# Side-chain changes in a nanobody directed at the KIF1B PH domain

The starting design was a 126-residue nanobody, modelled with its CDR3 loop lying along a strand of the PH domain of rat kinesin-like protein KIF1B.

Target sequence: VVSKKGYLHFKEPLSSNWAKHFVVVRRPYVFIYNSDKDPVERGIINLSTAQVEYSEDQQAMLKTPNTFAVCTKHRGVLLQALNDKDMNDWLYAFNPLLA

Starting nanobody: QVQLVETGGGLVQPGGSLRLSCTASGFTFSESAMRWVRQAPGKGLEWLSGIIGNGDITTYADSVKGRFTISRDNAKNTLYLQMNSLQPDDTAVYFCAAELDDDIVWFGYDPDDYYWGQGTQVTVSS

In silico complex, binder last:
């Protein structure tokens, strides 16, 4: 069952750039594609072991609104939503306890 | 020490089939995403297929979808690649590769972040 799908921007390492990917949340997994027409999963996040993190202080420090992180024991990825409502919808899709 | 050993390569005629195996040791196999990658003569690495630790999700490059099947047997610490309808351009050294965690997995990422086997040669020739 798909909880949410749409585009999110992913922070590229070692640069100020963001890469747009099509994201499908089908709990407990998040599937990442290059576009909504891409038949190949380019990445997978296991939400059963990942933590979703955000704060207003963190967004201010990053100077980027509507930004949240998905962190695991070994790595993290920074994501940016389209607007406030989109961010709330994504946060709920990633972790329903955030609602 | 992490060790991955590929077997099952060989010479096969066009249209034939082969099954590759990759036996793993030195890490918790069931918690590692695994992948198959090949390198044709004079070419770069080509990602072929991936599978998450518990086996529930598999993914394939367009070039092999429908012909190749990835699977794993976590009780035997073994990864498999069933290759059907082989053609001469499938000739390559085939590698298995491991990411030791499967929490955030990017298939087709820079191979410097993986543990690699030694490879097994597959030759498709009439």
């Amino acid at each position: 069952v798909v909880s949410k799908k749409g585009y999110l921007h992913f922070k590229e390492p070692l640069s100020s750039n963001w890469a747009k990917h099509f994201v499908v949340v089908r709990r407990p997994y998040v599937f990442i594609y290059n576009s909504d027409k891409d038949p190949v999963e380019r990445g997978i996040i296991n939400l059963s072991t990942a933590q979703v993190e955000y704060s207003e202080d963190q967004q201010a420090m990053l100077k980027t609104p509507n930004t949240f992180a998905v962190c695991t024991k070994h790595r993290g990825v920074l994501l940016q939503a389209l607007n406030d409502k989109d961010m709330n919808d994504w946060l709920y899709a990633f972790n329903p306890l955030l609602a | 020490q992490v060790q991955l050993v590929e077997t099952g390569g060989g010479l096969v005629q066009p249209g034939g089939s082969l099954r590759l195996s990759c036996t793993a040791s030195g890490f918790t196999f069931s918690e590692s995403a695994m992948r198959w990658v090949r390198q044709a003569p004079g070419k770069g690495l080509e990602w072929l297929s991936g599978i998450i630790g518990n086996g529930d999700i598999t993914t394939y490059a367009d070039s092999v979808k429908g012909r190749f099947t990835i699977s794993r047997d976590n009780a035997k610490n073994t990864l498999y690649l069933q290759m059907n309808s082989l053609q001469p351009d499938d000739t390559a050294v085939y590698f298995c590769a491991a990411e030791l965690d499967d929490d955030i997995v990017w298939f087709g990422y820079d191979p410097d972040d993986y543990y690699w086997g030694q490879g097994t040669q597959v030759t498709v020739s009439s």

Residues are numbered sequentially along each chain, not by an antibody scheme. Binder Asp103, Val105 and Phe107 formed backbone hydrogen bonds with target Asn46, Ile44 and Arg42, respectively. Between them, Ile104 rested against target Ile45, Thr72 and Arg75, and Trp106 against target Phe10, Ile32 and Gly43. Binder Glu99 formed a salt bridge with target Arg75. In CDR2, Ile52, Asn54 and Ile57 gathered around target Tyr29, while framework Trp47 met target Val40.

All structures and all shifts in binding were computed, and none was checked by experiment. Each variant was compared with its parent, the best design up to that point.

## Valine in place of Ile52

Valine in place of binder Ile52 was predicted to diminish binding greatly. Isoleucine had leaned against target Tyr29, and the variant could not be placed reliably. Valine is one carbon shorter, so it may have reached the ring less well.

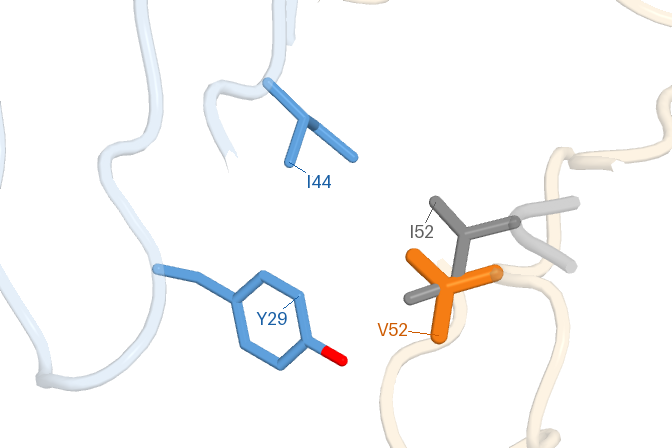
Valine (orange) in place of binder Ile52 (gray), with target Tyr29 and Ile44 (blue). Here and below, any dashes link polar atoms that lie close in one sampled model; the discussion ignores those that don't recur across predictions.

## Histidine in place of Thr59, threonine in place of Ile104

With histidine in place of Thr59 and threonine in place of Ile104, the binder ranked lower. Thr59 had hydrogen-bonded to target Glu41, and Ile104 had supplied nonpolar contact near target Ile45. Either loss could have mattered, but the variant's position was uncertain.

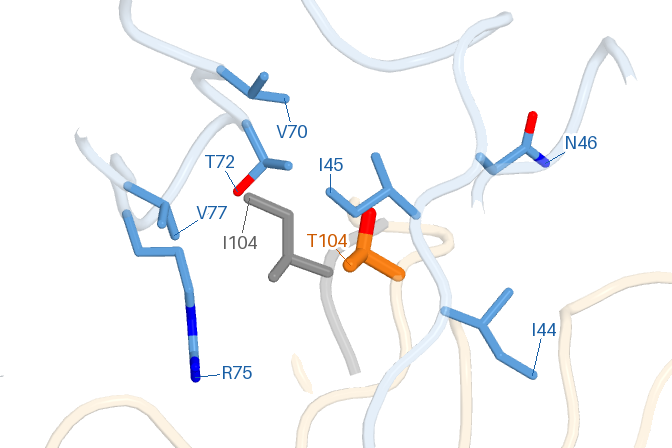
Threonine in place of binder Ile104, with target Ile45, Thr72, Arg75 and neighbours.

## Glutamine in place of Phe107

Predicted binding was much weaker with glutamine in place of binder Phe107. No dependable arrangement emerged. Glutamine can make the same backbone bond to target Arg42, so the likelier cost was losing the nonpolar ring that had covered target Ile44.

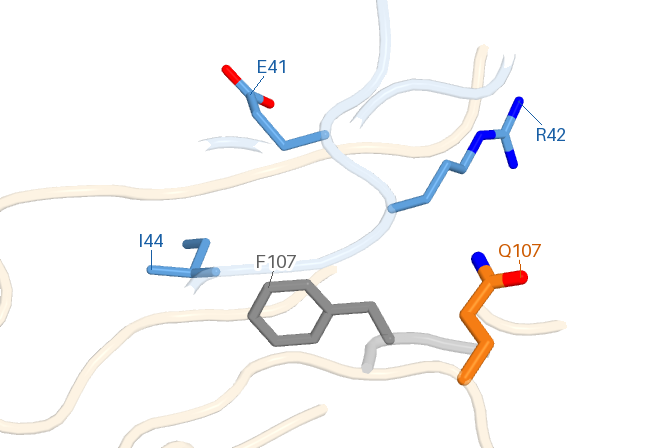
Glutamine in place of binder Phe107, overlaid on the parent's pose, with target Glu41, Arg42 and Ile44.

## Alanine in place of Asp56, glutamate in place of Phe107

Alanine in place of Asp56 and glutamate in place of Phe107 decreased the binder's predicted affinity. Asp56 had only grazed target Tyr29, whereas Phe107 had lain against target Ile44. A charge probably suited that nonpolar surface poorly, although the changes were not separated and the new pose was unreliable.

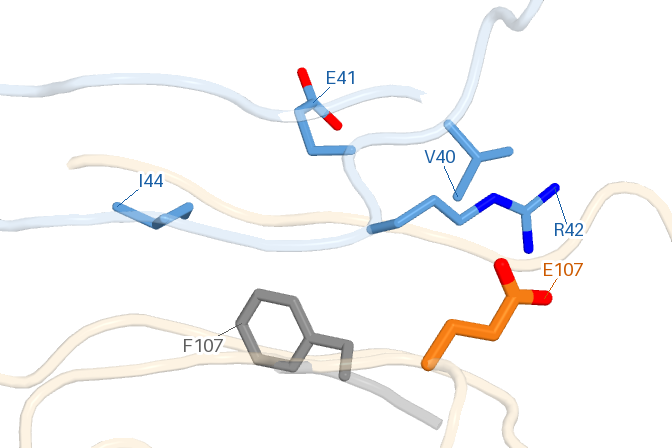
Glutamate in place of binder Phe107, overlaid on the parent's pose, with target Glu41, Arg42 and Ile44.

## Arginine in place of Glu99, histidine in place of Phe107

The variant with arginine in place of Glu99 and histidine in place of Phe107 ranked lower. Its contacts could not be assigned confidently. Arginine could not preserve the salt bridge to target Arg75, and histidine offered target Ile44 a more polar ring, so both may have contributed.

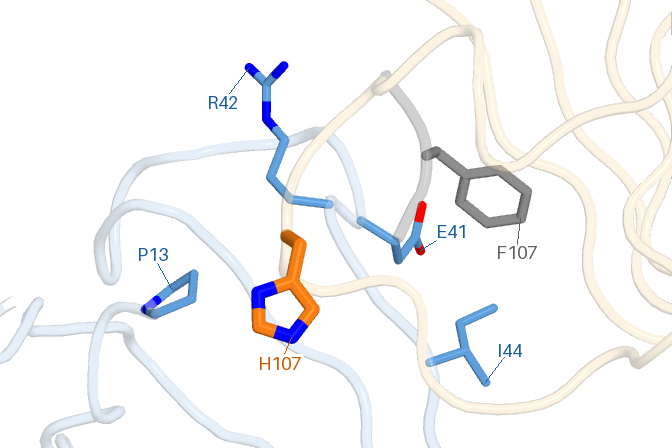
Histidine in place of binder Phe107, overlaid on the parent's pose, with target Glu41, Arg42 and Ile44.

## Aspartate in place of Gly108, arginine in place of Tyr109

Aspartate in place of binder Gly108, with arginine in place of Tyr109, was predicted to boost binding. Neither original residue had held a steady contact. Asp108 now formed a salt bridge with target Arg42, Arg109 brushed target Pro13, and binder Asp113 gained a bridge to target Arg75. The added charge pairing plausibly explained the gain, and both changes were carried forward.

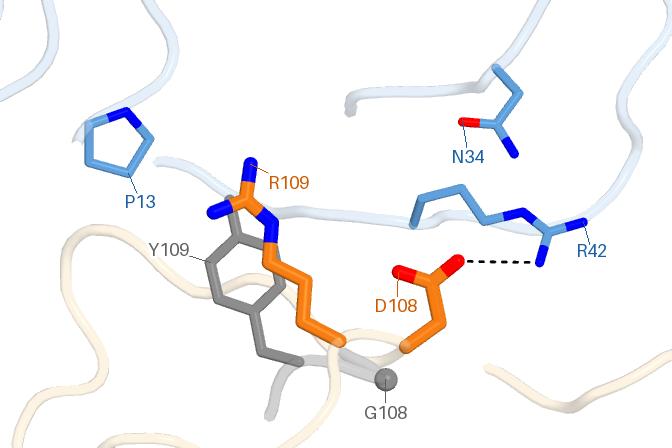
Aspartate and arginine in place of binder Gly108 and Tyr109, with target Pro13, Asn34 and Arg42.

## Methionine in place of Thr58, aspartate in place of Glu99

Predicted affinity increased with methionine in place of binder Thr58 and aspartate in place of Glu99. Met58 made no lasting contact, while the shorter acid kept the bridge to target Arg75. Binder Val105 gained contact with target Ile44 as binder Ile57 lost it, and binder Phe107 reached target Gly43. CDR3 may have settled more closely, though neither change could be credited alone. This variant became the parent.

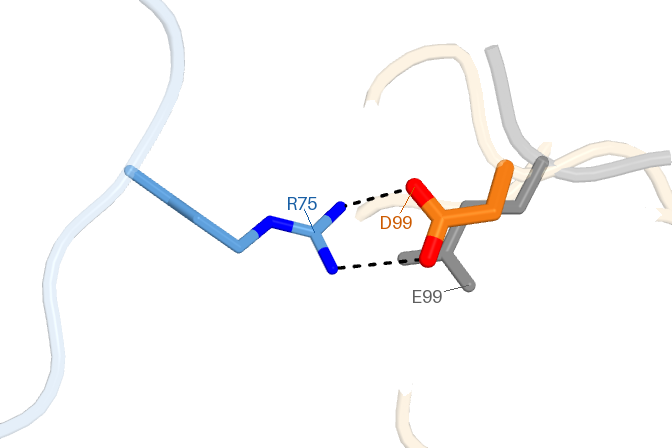
Aspartate in place of binder Glu99, with target Arg75.

## Valine in place of Thr59, asparagine in place of Asp102

Valine in place of binder Thr59 and asparagine in place of Asp102 left predicted binding essentially unchanged. Valine met target Glu41 more fully than threonine had in this parent, and asparagine stayed at the fringe of target Asn46. Neither change was kept.

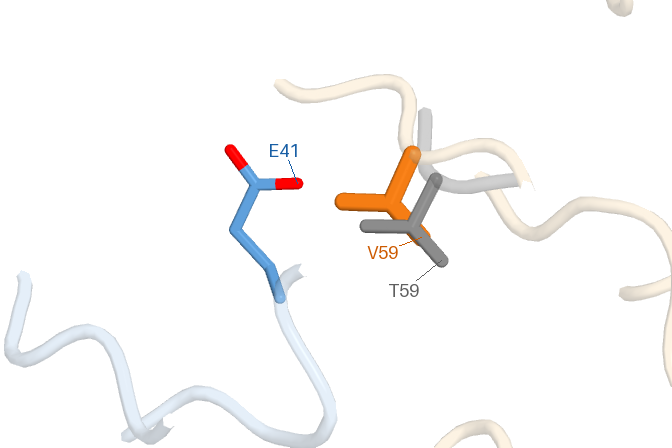
Valine in place of binder Thr59, with target Glu41.

## Valine in place of Trp106

With valine in place of Trp106, the binder ranked far lower. Tryptophan had spanned target Phe10, His21 and Ile32, and without it no convincing pose was found. Valine is also hydrophobic, which suggested that this patch needed the breadth of the indole ring.

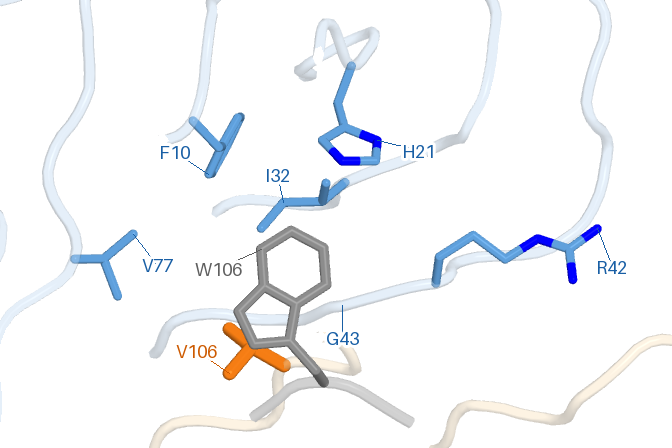
Valine in place of binder Trp106, with target Phe10, His21, Ile32 and neighbours.

## Leucine in place of Asp101, glutamine in place of Asp108

Leucine in place of binder Asp101 and glutamine in place of Asp108 sharply decreased predicted affinity. Leucine lost the hydrogen bond to target Thr72 and the bridge to target Arg75, while glutamine offered target Arg42 only a neutral hydrogen bond. Binder Arg109 also approached the like charge of target Arg75. Poorer charge matching was the probable cause.

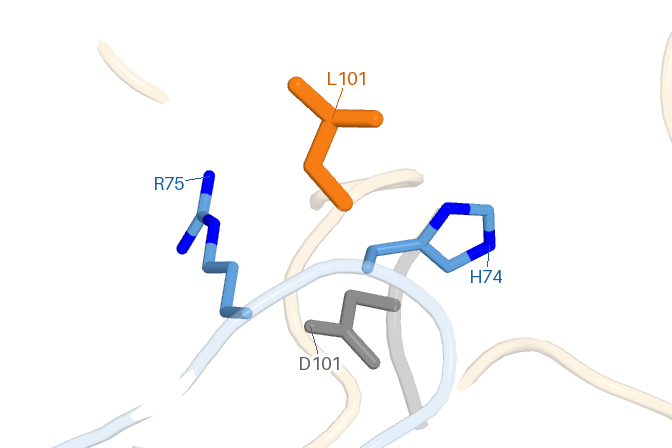
Leucine in place of binder Asp101, with the parent overlaid on the new pose beside target His74 and Arg75.

## Tyrosines in place of Phe107 and Asp112

Predicted binding was much weaker with tyrosines in place of binder Phe107 and Asp112. Tyr107 kept the backbone bond and its contact with target Ile44 but no longer nestled against target Arg42 and Gly43. Tyr112 gained fuller contact with target Leu14, while binder Ile52 and Val105 left target Ile44 and binder Ile57 returned to it. Either bulkier residue might have displaced the loop.

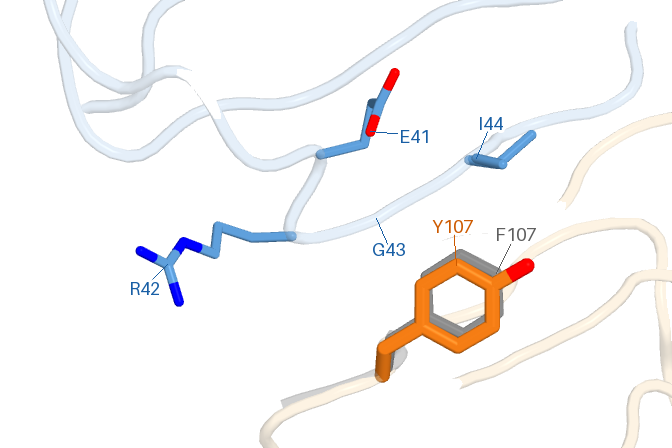
Tyrosine in place of binder Phe107, with target Glu41, Arg42, Gly43 and Ile44.

## Serine in place of Asp101, glycine in place of Asp103

The variant carrying serine in place of Asp101 and glycine in place of Asp103 ranked far lower. Serine reduced the salt bridge with target Arg75 to a hydrogen bond. Glycine kept the backbone bond to target Asn46 but lost the side-chain bonds to it and to target Thr49. Binder Ile104 also lost its backbone bond to target Arg75. This variant alone could not apportion the cost.

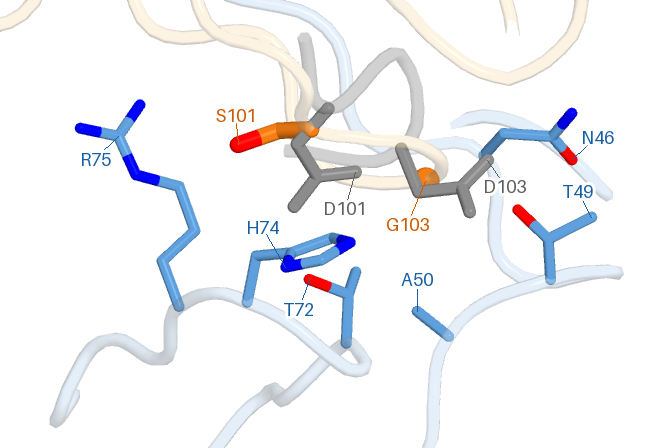
Serine and glycine in place of binder Asp101 and Asp103, with target Asn46, Thr49, Thr72 and Arg75.

## Glutamate in place of Asp99, glycine in place of Asp108

Glutamate in place of binder Asp99 and glycine in place of Asp108, both reversions, were predicted to diminish binding greatly. Glutamate still bridged to target Arg75, but glycine gave up the bridge to target Arg42. Since binder Met58 and Arg109 remained, at least one of the two aspartates appeared to underlie the earlier gains.

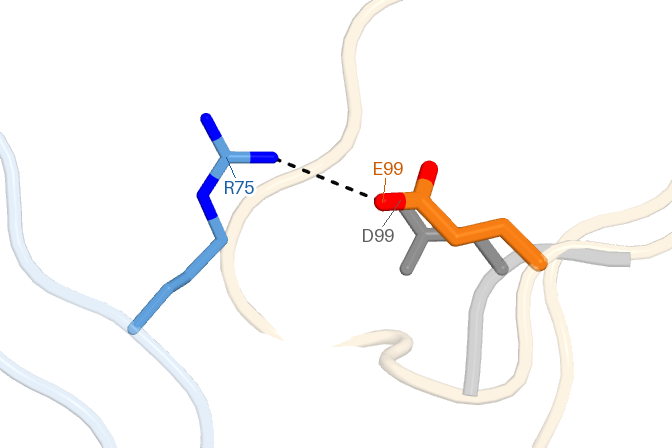
Glutamate in place of binder Asp99, with target Arg75.

## Asparagine in place of Phe107, phenylalanine in place of Asp112

Predicted affinity decreased with asparagine in place of binder Phe107 and phenylalanine in place of Asp112. Asparagine added a hydrogen bond to the backbone of target Glu41 but lost the ring's packing against target Arg42, Gly43 and Ile44. Phe112 found no steady partner. The polar bond apparently did not compensate for the lost surface.

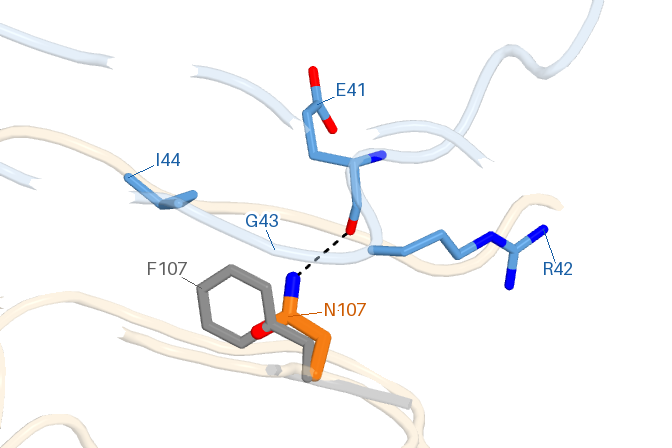
Asparagine in place of binder Phe107, with target Glu41, Arg42, Gly43 and Ile44.

## Glycine in place of Asp103

Glycine in place of binder Asp103, on its own, was predicted to boost binding. The backbone bond to target Asn46 survived the loss of the side-chain contacts. Binder Asp56 gained a hydrogen bond to target Tyr29, and binder Ile57 replaced Ile52 and Val105 against target Ile44. These contacts did not clearly explain the gain, though glycine's flexibility may have helped. The result pointed to Ser101 as the liability in the earlier pair, and Gly103 was carried forward.

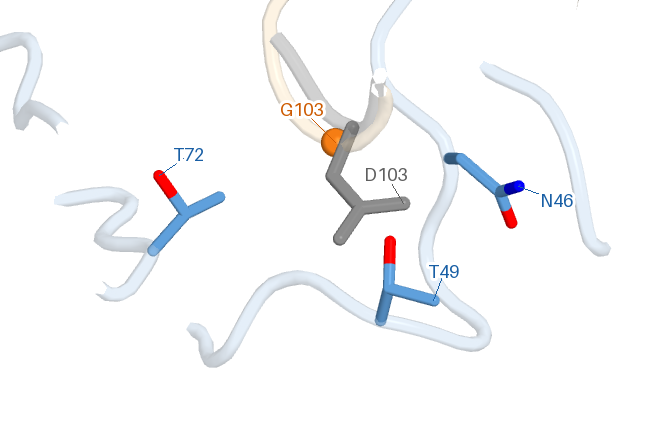
Glycine in place of binder Asp103, with target Asn46, Thr49 and Thr72.

## Histidine in place of Thr59, tyrosine in place of Ile104

With histidine in place of Thr59 and tyrosine in place of Ile104, the binder ranked lower. Isoleucine had fitted among target Val70, Cys71, Thr72, Arg75, Gly76 and Val77. Tyrosine retained target Arg75 and Val77 and reached target Ile45, suggesting a poorer match in shape. Histidine only skimmed target Glu41 and binder Trp47 left target Val40, so the cost may have been shared.

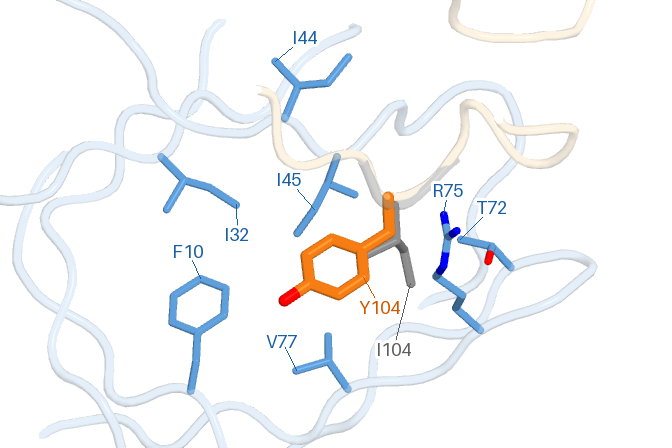
Tyrosine in place of binder Ile104, with target Ile45, Thr72, Arg75, Val77 and neighbours.

## Glutamate in place of Asp102

Predicted binding was weaker with glutamate in place of binder Asp102. Both acids made only glancing contact with target Asn46 and Thr49, so nothing local explained the result. Farther away, binder Asp56 lost its bond to target Tyr29.

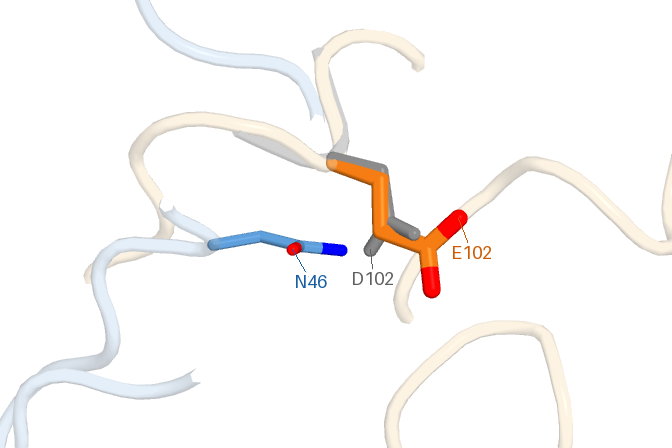
Glutamate in place of binder Asp102, with target Asn46.

## Leucine in place of Asp102, tryptophan in place of Pro111

Leucine in place of binder Asp102 and tryptophan in place of Pro111 greatly decreased predicted affinity. Both positions had been peripheral, yet leucine's backbone now bonded to target Thr49 and tryptophan lay against target Arg75. Binder Thr59 regained bonds to target Glu41, while binder Asp56 lost target Tyr29 and binder Ile104 lost target Gly76. The contacts left so large a drop unexplained, although removing proline may have altered the loop's shape.

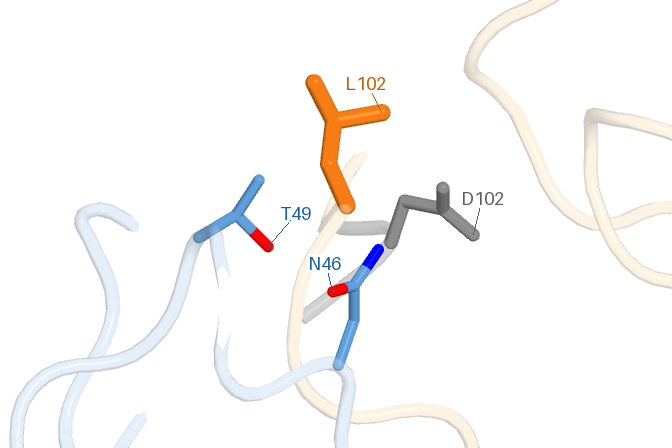
Leucine in place of binder Asp102, with target Asn46 and Thr49.

## The final design and the target's preferences

The best design carried methionine in place of Thr58, aspartate in place of Glu99, glycine in place of Asp103, aspartate in place of Gly108 and arginine in place of Tyr109. It ranked far higher than the starting design, and its interface was predicted with confidence.

Final nanobody: QVQLVETGGGLVQPGGSLRLSCTASGFTFSESAMRWVRQAPGKGLEWLSGIIGNGDIMTYADSVKGRFTISRDNAKNTLYLQMNSLQPDDTAVYFCAADLDDGIVWFDRDPDDYYWGQGTQVTVSS

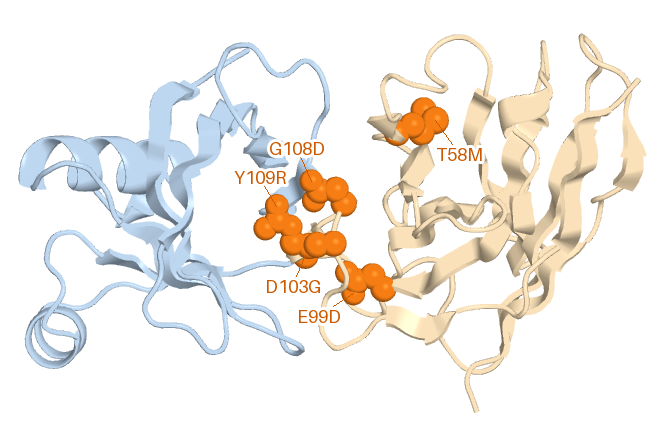
The final complex, with the target pale blue, the binder pale orange and the changed side chains as orange spheres.

The predictions favored a CDR3 whose backbone paired with target Arg42, Ile44 and Asn46 and whose hydrophobic side chains matched the surrounding surface. On the binder, this meant a branched isoleucine at 104, a broad tryptophan at 106 and phenylalanine at 107, supported by Ile52 against target Tyr29. Around that core they favored acids facing the target's arginines, with binder Asp99, Asp101 and Asp113 at target Arg75 and binder Asp108 at target Arg42. Binder position 103 needed only its backbone.

The predictions argued against shrinking binder Ile52 or Trp106, making position 107 more polar, or lengthening Asp102. On the less direct evidence of paired changes, they also disfavored replacing binder Ile104 or removing the charges at 101 and 108, and added aromatic bulk at 111 or 112 appeared only in variants that ranked lower.